# Binder design against a basic helical face of ribosomal protein bS20

The most distinctive residue of this site is an arginine on a long helix of the target, the small ribosomal subunit protein bS20 from *Gloeobacter violaceus*. In the starting design three acidic side chains of the binder surrounded it, and a phenylalanine lay against it as well. The protein binds ribosomal RNA in its natural setting, which fits the abundance of lysine and arginine on its surface.

Target sequence: MPNIKSAIKRVDVAERNRQRNIAYKSMIKTFTKKFMTRLGEYAQSPSEAVLTEVQALLNQTFSRIDKAIKAGVIHTNTGARKKSRLDAALRTALAKAQAKAG

Starting design, an 88-residue minibinder: DDNEDELEDLLFKAFQLYLAIAAGEDEKASELRRALTRAAEIARSSGGDDPVTDDDIDTLFEAYEQGDPDFDALFFEIFLRLFDVVFD

Modelled complex:
Amino acid sequence: MPNIKSAIKRVDVAERNRQRNIAYKSMIKTFTKKFMTRLGEYAQSPSEAVLTEVQALLNQTFSRIDKAIKAGVIHTNTGARKKSRLDAALRTALAKAQAKAG
Amino acid sequence: DDNEDELEDLLFKAFQLYLAIAAGEDEKASELRRALTRAAEIARSSGGDDPVTDDDIDTLFEAYEQGDPDFDALFFEIFLRLFDVVFD
């Protein structure tokens, strides 16, 4: 019986870790969606004000990815892939906006 | 998880193809249709709901072919529905 308290504690910790992991992943998803939505609007109607907001959303999304990596919620390789996709989307939208302006 | 990663990759690809088409690269329309079709198939297999149907995709590309000003709105509605599957 000396291990019953340890077993109960491990079950509680496992559940809290699961909920924490869900929260980290949910924040990445939320900011990724916000970024992609605003980036699409920028691509349709380019402006410096919208681009500034898009860049702020990108930075916030990167911060959420980095925090999830530090917390051990996602692997570094997964985080790098997510960042690469976000960067590529931004570069494509910037290139298309410049071609339209030109 | 593997399906989510593949669906996410297809959605970012679809976004890039959409921008190319909007910039005049019309030859990429068939690739966009294929990417959205595969993404919808993955999304359908991941849940009980059918978030994007073949009819939705047909409607999008009929709008594209006819130069319908609704094309952009139809694309983003499909795109965001699929995004909700990945990021929900």
């Amino acid at each position: 019986m000396p291990n019953i308290k340890s077993a109960i504690k491990r079950v509680d910790v496992a559940e809290r870790n699961r909920q924490r992991n869900i929260a980290y992943k949910s924040m990445i998803k939320t900011f990724t969606k916000k970024f992609m939505t605003r980036l699409g609007e920028y691509a349709q109607s380019p402006s410096e004000a919208v681009l500034t907001e898009v860049q702020a959303l990108l930075n916030q999304t990167f911060s959420r990815i980095d925090k999830a990596i530090k917390a051990g919620v996602i692997h570094t390789n997964t985080g790098a892939r997510k960042k690469s996709r976000l960067d590529a989307a931004l570069r494509t939208a910037l290139a298309k906006a410049q071609a339209k302006a030109g | 998880d593997d399906n989510e990663d593949e669906l996410e990759d297809l959605l970012f690809k679809a976004f890039q193809l959409y921008l190319a088409i909007a910039a005049g690269e019309d030859e990429k329309a068939s690739e966009l249709r294929r990417a959205l079709t595969r993404a919808a198939e993955i999304a359908r297999s991941s849940g009980g709901d059918d978030p994007v149907t073949d009819d939705d995709i047909d409607t999008l590309f009929e709008a594209y072919e006819q130069g319908d000003p609704d094309f952009d709105a139809l694309f983003f509605e499909i795109f965001l529905r699929l995004f909700d599957v990945v990021f929900d």

The arginine is Arg85 of the target. The binder's helix 1 met it with Asp5, Glu8, Asp9 and Phe12, then ran on past Ala89, Thr92 and Lys96 of the target. The binder's helix 4 lay beside a second stretch of the target, where Phe76, Phe79, Leu80 and Phe83 faced Gly40, Met36 and Lys33. The site therefore combined basic side chains with a narrow strip of nonpolar surface.

All structures and outcomes described here are a prediction model's reading of the interface; none was measured in a laboratory. Each variant was compared with the baseline, meaning the best design reached up to that point, and the baseline changed only where the text says so.

## 1. Phenylalanine 12 to serine

The substitution of phenylalanine 12 with serine, in helix 1, was predicted to impair binding, and the starting design remained the baseline. Phe12 had rested against the target's Met36, Arg85, Leu86 and Ala89. Ser12 kept only Arg85, and a hydrogen bond between the binder's Tyr18 and the target's Gln44 also disappeared. The likely reason is that serine is too small and polar to replace the nonpolar contact of a phenyl ring.

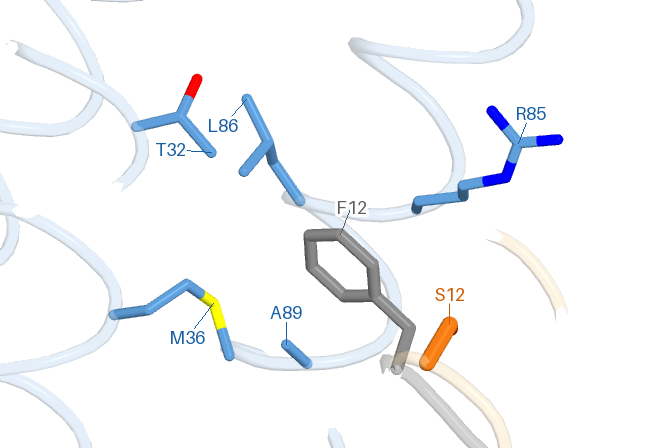
Close-up of phenylalanine 12 to serine, with the old side chain in gray, the new one in orange, and target residues Thr32, Met36, Arg85, Leu86 and Ala89 in blue. Each close-up shows one of several predicted models, with close polar atoms joined by dashes; the text goes by what most predictions agree on, which may be fewer bonds.

## 2. Glutamate 8 to phenylalanine

Replacing glutamate 8 with phenylalanine, one helical turn before Phe12, brought a predicted loss of binding, so the baseline was unchanged. Glu8 had formed salt bridges with Lys82 and Arg85 of the target. With Phe8 the model no longer settled on an arrangement it trusted, so no new contacts can be read. An uncharged ring cannot pair with two basic side chains, which probably accounts for the result.

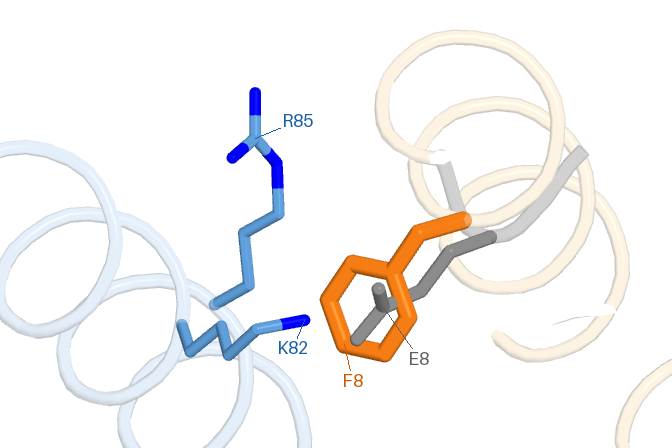
Close-up of glutamate 8 to phenylalanine, with target residues Lys82 and Arg85.

## 3. Phenylalanine 76 to asparagine

In helix 4, the substitution of phenylalanine 76 with asparagine was predicted to leave binding essentially unchanged, and the baseline stood. Phe76 had leaned on the target's Gly40, whereas Asn76 held no lasting contact with the target. Glycine has no side chain to offer a partner, so the lost contact may have been worth little.

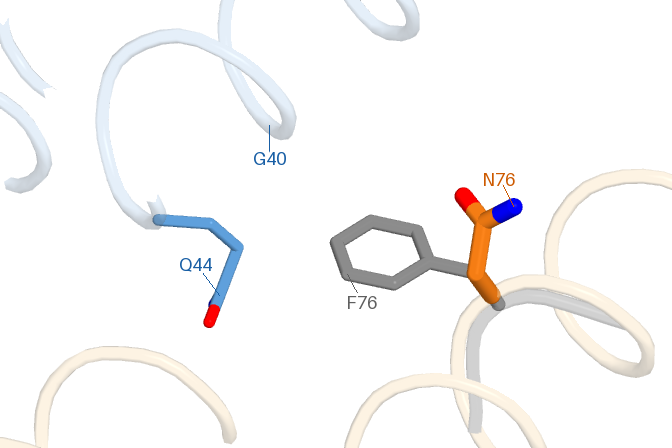
Close-up of phenylalanine 76 to asparagine, with target residues Gly40 and Gln44.

## 4. Alanine 20 to glutamate and leucine 80 to glycine

This variant joined alanine 20 to glutamate, in helix 1, with leucine 80 to glycine, in helix 4. No clear change in binding was predicted, and the baseline was kept. Ala20 had made only marginal contact with the target's Lys96, while Glu20 lay firmly against it. Gly80 lost the contact that Leu80 had made with Lys33. Asp5 also lost its salt bridge with Arg85, and Tyr18 its hydrogen bond with Gln44. The gain at Lys96 may have offset the losses, but the pair cannot be separated.

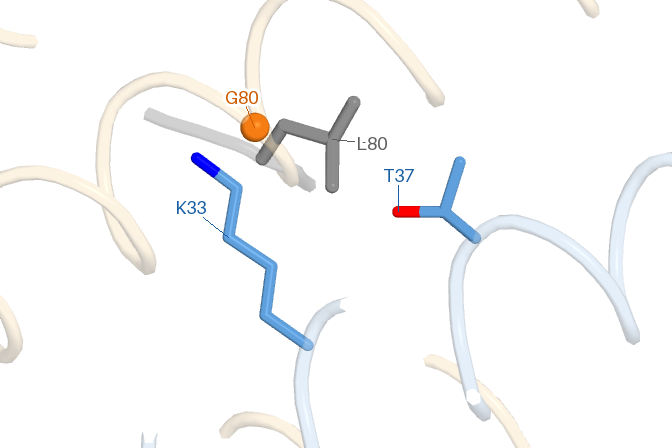
Close-up of leucine 80 to glycine, with target residues Lys33 and Thr37.

## 5. Phenylalanine 15 to tryptophan and alanine 20 to tyrosine

Two helix 1 substitutions, phenylalanine 15 to tryptophan and alanine 20 to tyrosine, were together predicted to diminish binding, and the baseline did not move. Trp15 kept all of Phe15's neighbors on the target (Met36, Leu39, Gly40 and Ala89) and added a hydrogen bond to the backbone of Ala89. Tyr20 found no stable partner. Elsewhere, Asp5 lost its salt bridges with Arg81 and Arg85, and Glu8 lost the one with Arg85. That loss of charge pairing is a plausible cause, though either bulky newcomer could have brought it about.

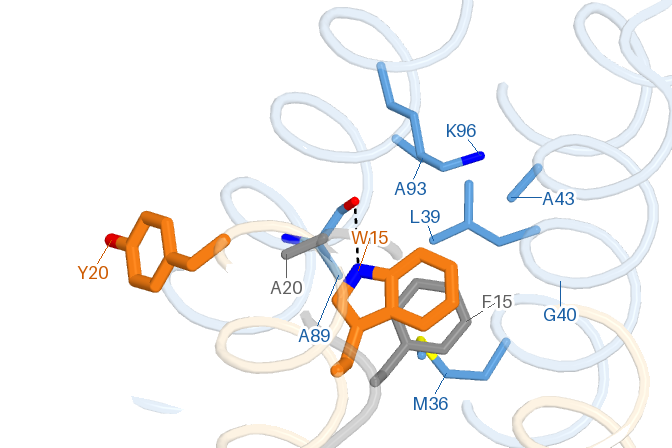
Close-up of phenylalanine 15 to tryptophan and alanine 20 to tyrosine, with target residues Met36, Leu39, Gly40, Ala43, Ala89, Ala93 and Lys96.

## 6. Alanine 23 to serine and leucine 80 to phenylalanine

Alanine 23 to serine, near the end of helix 1, and leucine 80 to phenylalanine, in helix 4, were together predicted to improve binding, and this variant became the baseline. The contact partners did not change: residue 23 still touched the target's Lys96, and residue 80 still touched Lys33. A phenyl ring offers a broader surface to a lysine side chain than leucine does, which may have helped. The contacts do not show how much either substitution contributed.

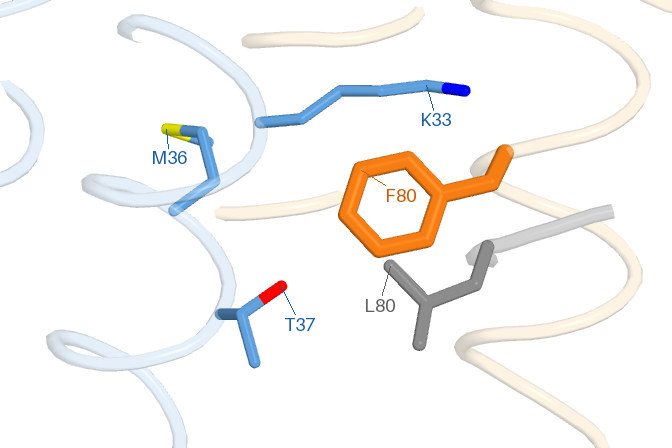
Close-up of leucine 80 to phenylalanine, with target residues Lys33, Met36 and Thr37.

## 7. Glutamine 16 to isoleucine

A predicted gain followed the substitution of glutamine 16 with isoleucine in helix 1, and the variant was carried forward as the new baseline. Gln16 had made a hydrogen bond to the target's Thr92. Ile16 gave that up and rested against both Ala88 and Thr92. A nonpolar side chain suits the small methyl groups there, and this probably outweighed the single polar contact.

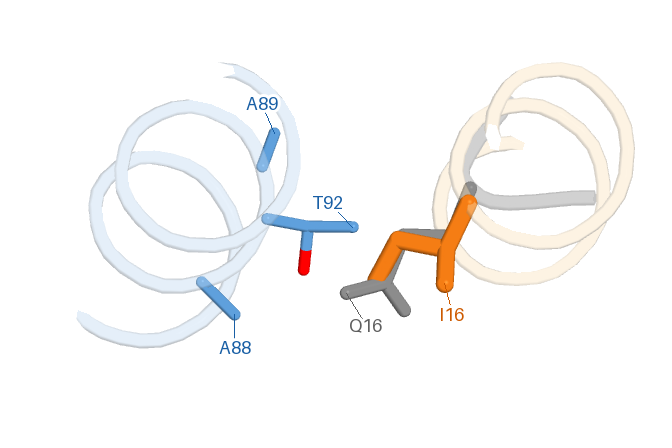
Close-up of glutamine 16 to isoleucine, with target residues Ala88, Ala89 and Thr92.

## 8. Phenylalanine 79 to leucine

In helix 4, replacing phenylalanine 79 with leucine was predicted to boost binding by a large margin, and the variant became the baseline. The direct contact weakened, since Phe79 had lain against the target's Met36 and Leu79 only grazed it. Changes appeared in helix 1 instead. Ile16 gained Ala89, Leu19 gained Leu39 and Ala20 gained Lys96, while Phe12 lost Ala89, Phe15 lost Gly40 and Leu19 lost Thr92. The smaller side chain may have let the neighboring contacts readjust, but this exchange does not explain so large an effect.

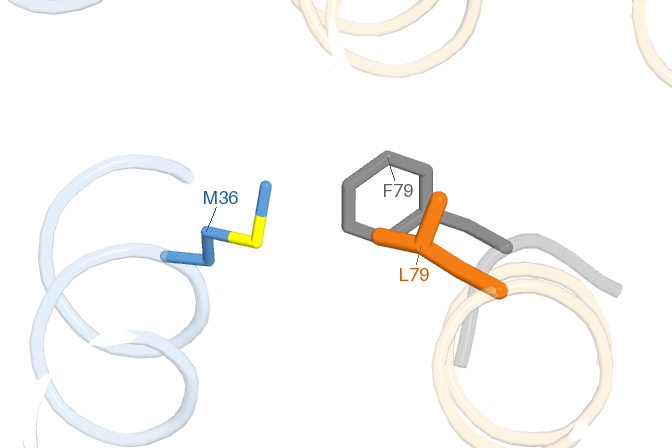
Close-up of phenylalanine 79 to leucine, with target residue Met36.

## 9. Aspartate 9 to asparagine

Binding was predicted to stay about level when aspartate 9 in helix 1 became asparagine, and the baseline was retained. Asp9 had formed a salt bridge with the target's Arg85. Asn9, similar in size but uncharged, made only faint contact with it, and Glu8 no longer lay against the arginine. Other acids of the binder also served Arg85, so this one charge was probably partly redundant.

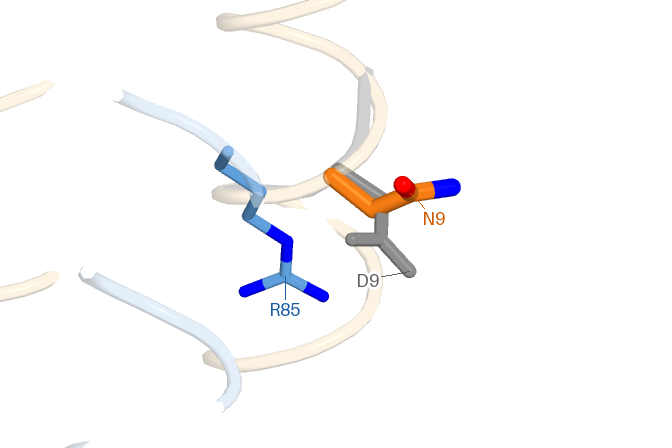
Close-up of aspartate 9 to asparagine, with target residue Arg85.

## 10. Phenylalanine 12 to proline

Phenylalanine 12 to proline was predicted to impair binding severely, so the baseline stayed in place. In that baseline Phe12 touched Met36, Arg85 and Leu86 of the target. With Pro12 the model offered no arrangement it was confident in. Proline commonly disrupts a helix when placed within one, and it also lacks the aromatic ring; either could have contributed.

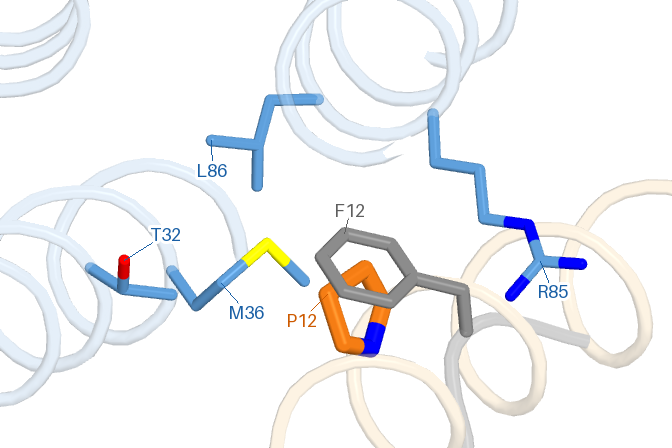
Close-up of phenylalanine 12 to proline, with target residues Thr32, Met36, Arg85 and Leu86.

## 11. Leucine 19 to methionine

The substitution of leucine 19 with methionine, in helix 1, had no appreciable predicted effect, and the baseline was not replaced. Leu19 had rested on the target's Leu39 and Ala43. Met19 kept both and reached Ala89 and Ala93 as well, while Phe12 regained Ala89 and Phe15 regained Gly40. Both side chains are nonpolar and of similar size, which fits the even result, although the added contacts brought no predicted benefit.

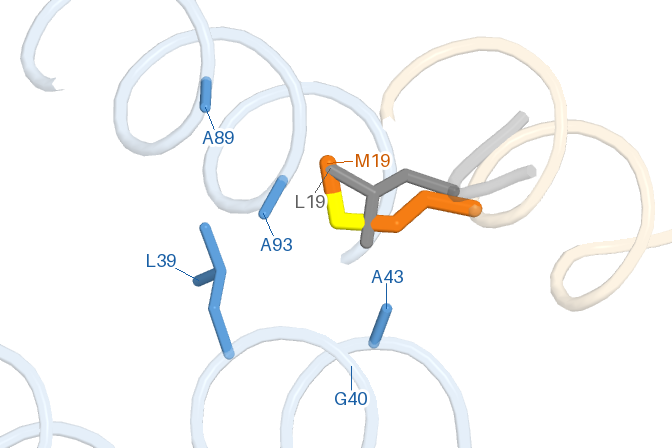
Close-up of leucine 19 to methionine, with target residues Leu39, Gly40, Ala43, Ala89 and Ala93.

## 12. Phenylalanine 12 to valine and serine 23 to threonine

Phenylalanine 12 to valine and serine 23 to threonine, both in helix 1, were together predicted to diminish binding drastically. The baseline was kept. Val12 held on to Arg85 of the target but lost Met36 and Leu86, while Thr23 still touched Lys96 as Ser23 had. Valine is nonpolar yet much smaller than phenylalanine, so lost bulk at position 12 is a likely contributor. A part played by Thr23 cannot be excluded.

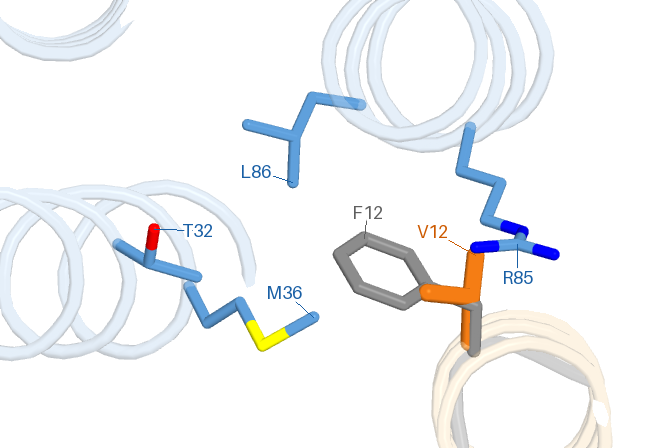
Close-up of phenylalanine 12 to valine, with target residues Thr32, Met36, Arg85 and Leu86.

## 13. Leucine 19 to glutamate

A very large predicted loss came with leucine 19 to glutamate, and the baseline remained as before. Leu19 had sat against the target's Leu39 and Ala43. For Glu19 the model returned no trustworthy placement, so its contacts are unknown. A negative charge is poorly suited to a nonpolar patch, even on a target this basic, and that is the probable reason.

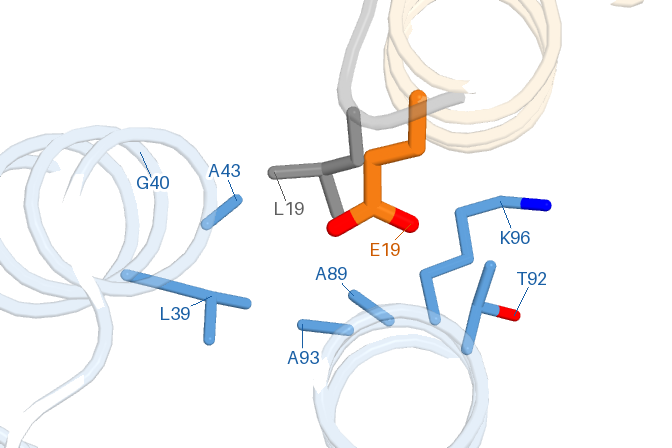
Close-up of leucine 19 to glutamate, with target residues Leu39, Gly40, Ala43, Ala89, Thr92, Ala93 and Lys96.

## 14. Leucine 19 to isoleucine

With leucine 19 changed to isoleucine, predicted binding was on a par with the baseline, which was retained. Ile19 kept the target's Leu39 and Ala43 and added Ala93. The two side chains are equally nonpolar and contain the same number of atoms, so a near-neutral exchange is unsurprising.

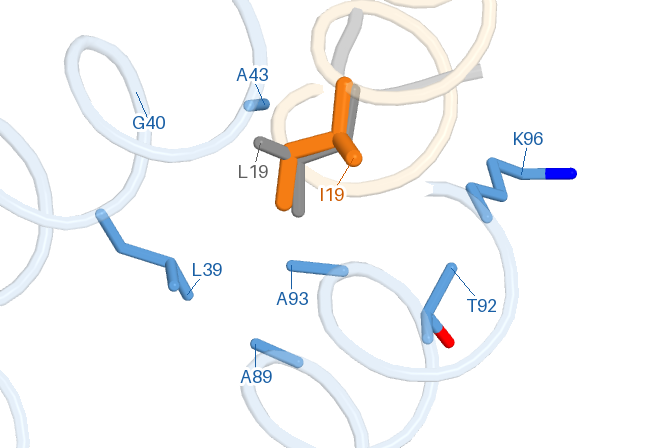
Close-up of leucine 19 to isoleucine, with target residues Leu39, Gly40, Ala43, Ala89, Thr92, Ala93 and Lys96.

## 15. Leucine 19 to lysine and alanine 20 to glutamine

The neighboring substitutions leucine 19 to lysine and alanine 20 to glutamine were together predicted to impair binding greatly, and the baseline held. The binder moved on the target. Lys19 touched Thr92 instead of Leu39 and Ala43, and Gln20 lost Ala20's contact with Lys96. Glu4 gained a salt bridge with Lys29, Asp9 lay against Arg85 and Phe12 met Thr32, but Glu8 lost Arg85 and Ile16 lost Ala89. A positive charge is a doubtful choice for a nonpolar patch on a basic target, though the share due to Gln20 is unknown.

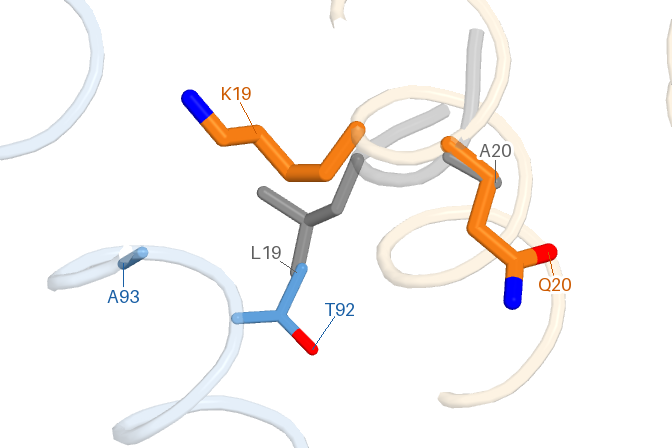
Close-up of leucine 19 to lysine and alanine 20 to glutamine, with the old binder laid onto the new placement and target residues Thr92 and Ala93.

## 16. Aspartate 72 to proline

Aspartate 72 to proline, in helix 4, was predicted to be neutral for binding, and the baseline was unchanged. Asp72 had made a hydrogen bond to the target's Gln44. Pro72 barely met that residue, and Tyr18's hydrogen bond to Gln44 was lost too. These polar contacts at the edge of the site were apparently worth little to the prediction.

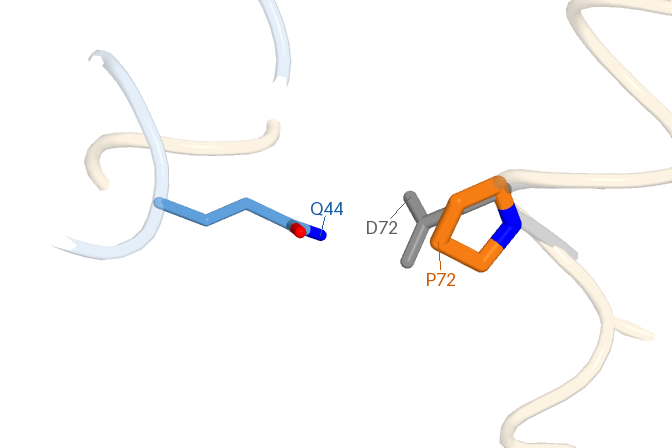
Close-up of aspartate 72 to proline, with target residue Gln44.

## 17. Aspartate 72 to asparagine

Changing aspartate 72 to asparagine also made no material difference to predicted binding, and the baseline was left as it was. Asn72 preserved the hydrogen bond to the target's Gln44. Asparagine is close to aspartate in size and remains polar, so the negative charge itself seems to have mattered little here.

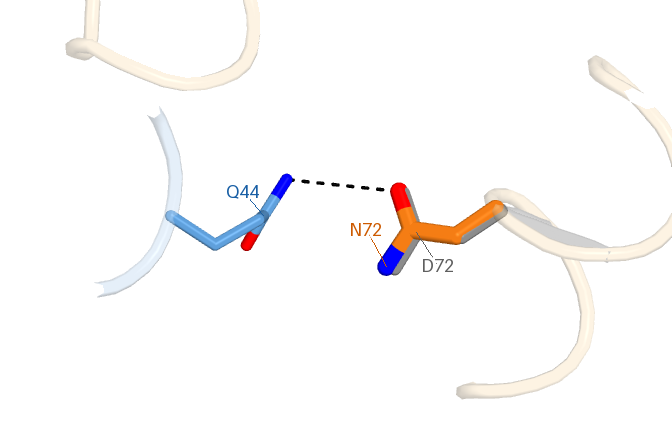
Close-up of aspartate 72 to asparagine, with target residue Gln44.

## The final design

The best design was the one reached with phenylalanine 79 to leucine. It also carried glutamine 16 to isoleucine, alanine 23 to serine and leucine 80 to phenylalanine, and its predicted binding was far better than that of the starting design.

Final design: DDNEDELEDLLFKAFILYLAIASGEDEKASELRRALTRAAEIARSSGGDDPVTDDDIDTLFEAYEQGDPDFDALFFEILFRLFDVVFD

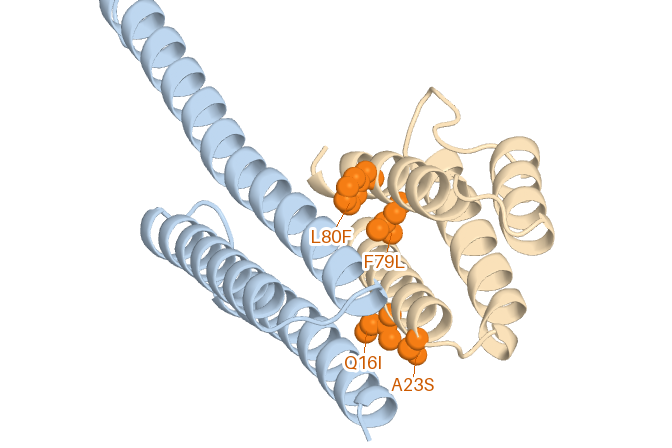
The whole final complex, with the target in pale blue, the binder in pale orange, and the side chains that differ from the starting design as orange spheres.

## What this target wants from a binder

The predictions favored a binder whose helix 1 pairs acidic side chains with the target's basic ones and sets a nonpolar strip beside them. Glu8, facing Lys82 and Arg85, was best left acidic. Asp5 served Arg81 and Arg85 in the final design but was never varied, and Asp9 tolerated the loss of its charge.

Position 12 favored a large aromatic side chain against Met36, Arg85 and Leu86. Serine and proline each lowered predicted binding, as did valine when paired with threonine 23. Position 16 favored isoleucine over glutamine beside Ala88 and Thr92. Position 19 accepted leucine, isoleucine or methionine against Leu39 and Ala43, but glutamate was strongly disfavored, and lysine failed in company with glutamine 20. Phenylalanine remained the safer choice at position 15, since tryptophan was tried only alongside tyrosine 20.

In helix 4, leucine was strongly favored over phenylalanine at position 79, for reasons the contacts leave open. Phenylalanine at position 80 belonged to a favorable pair with serine 23, so its own value is unproven. Position 72 was permissive, as was position 76 when tested in the starting design. The predictions therefore advise against polar or shrunken replacements at position 12, charge at position 19, and the assumption that a larger side chain or a longer list of contacts means tighter binding.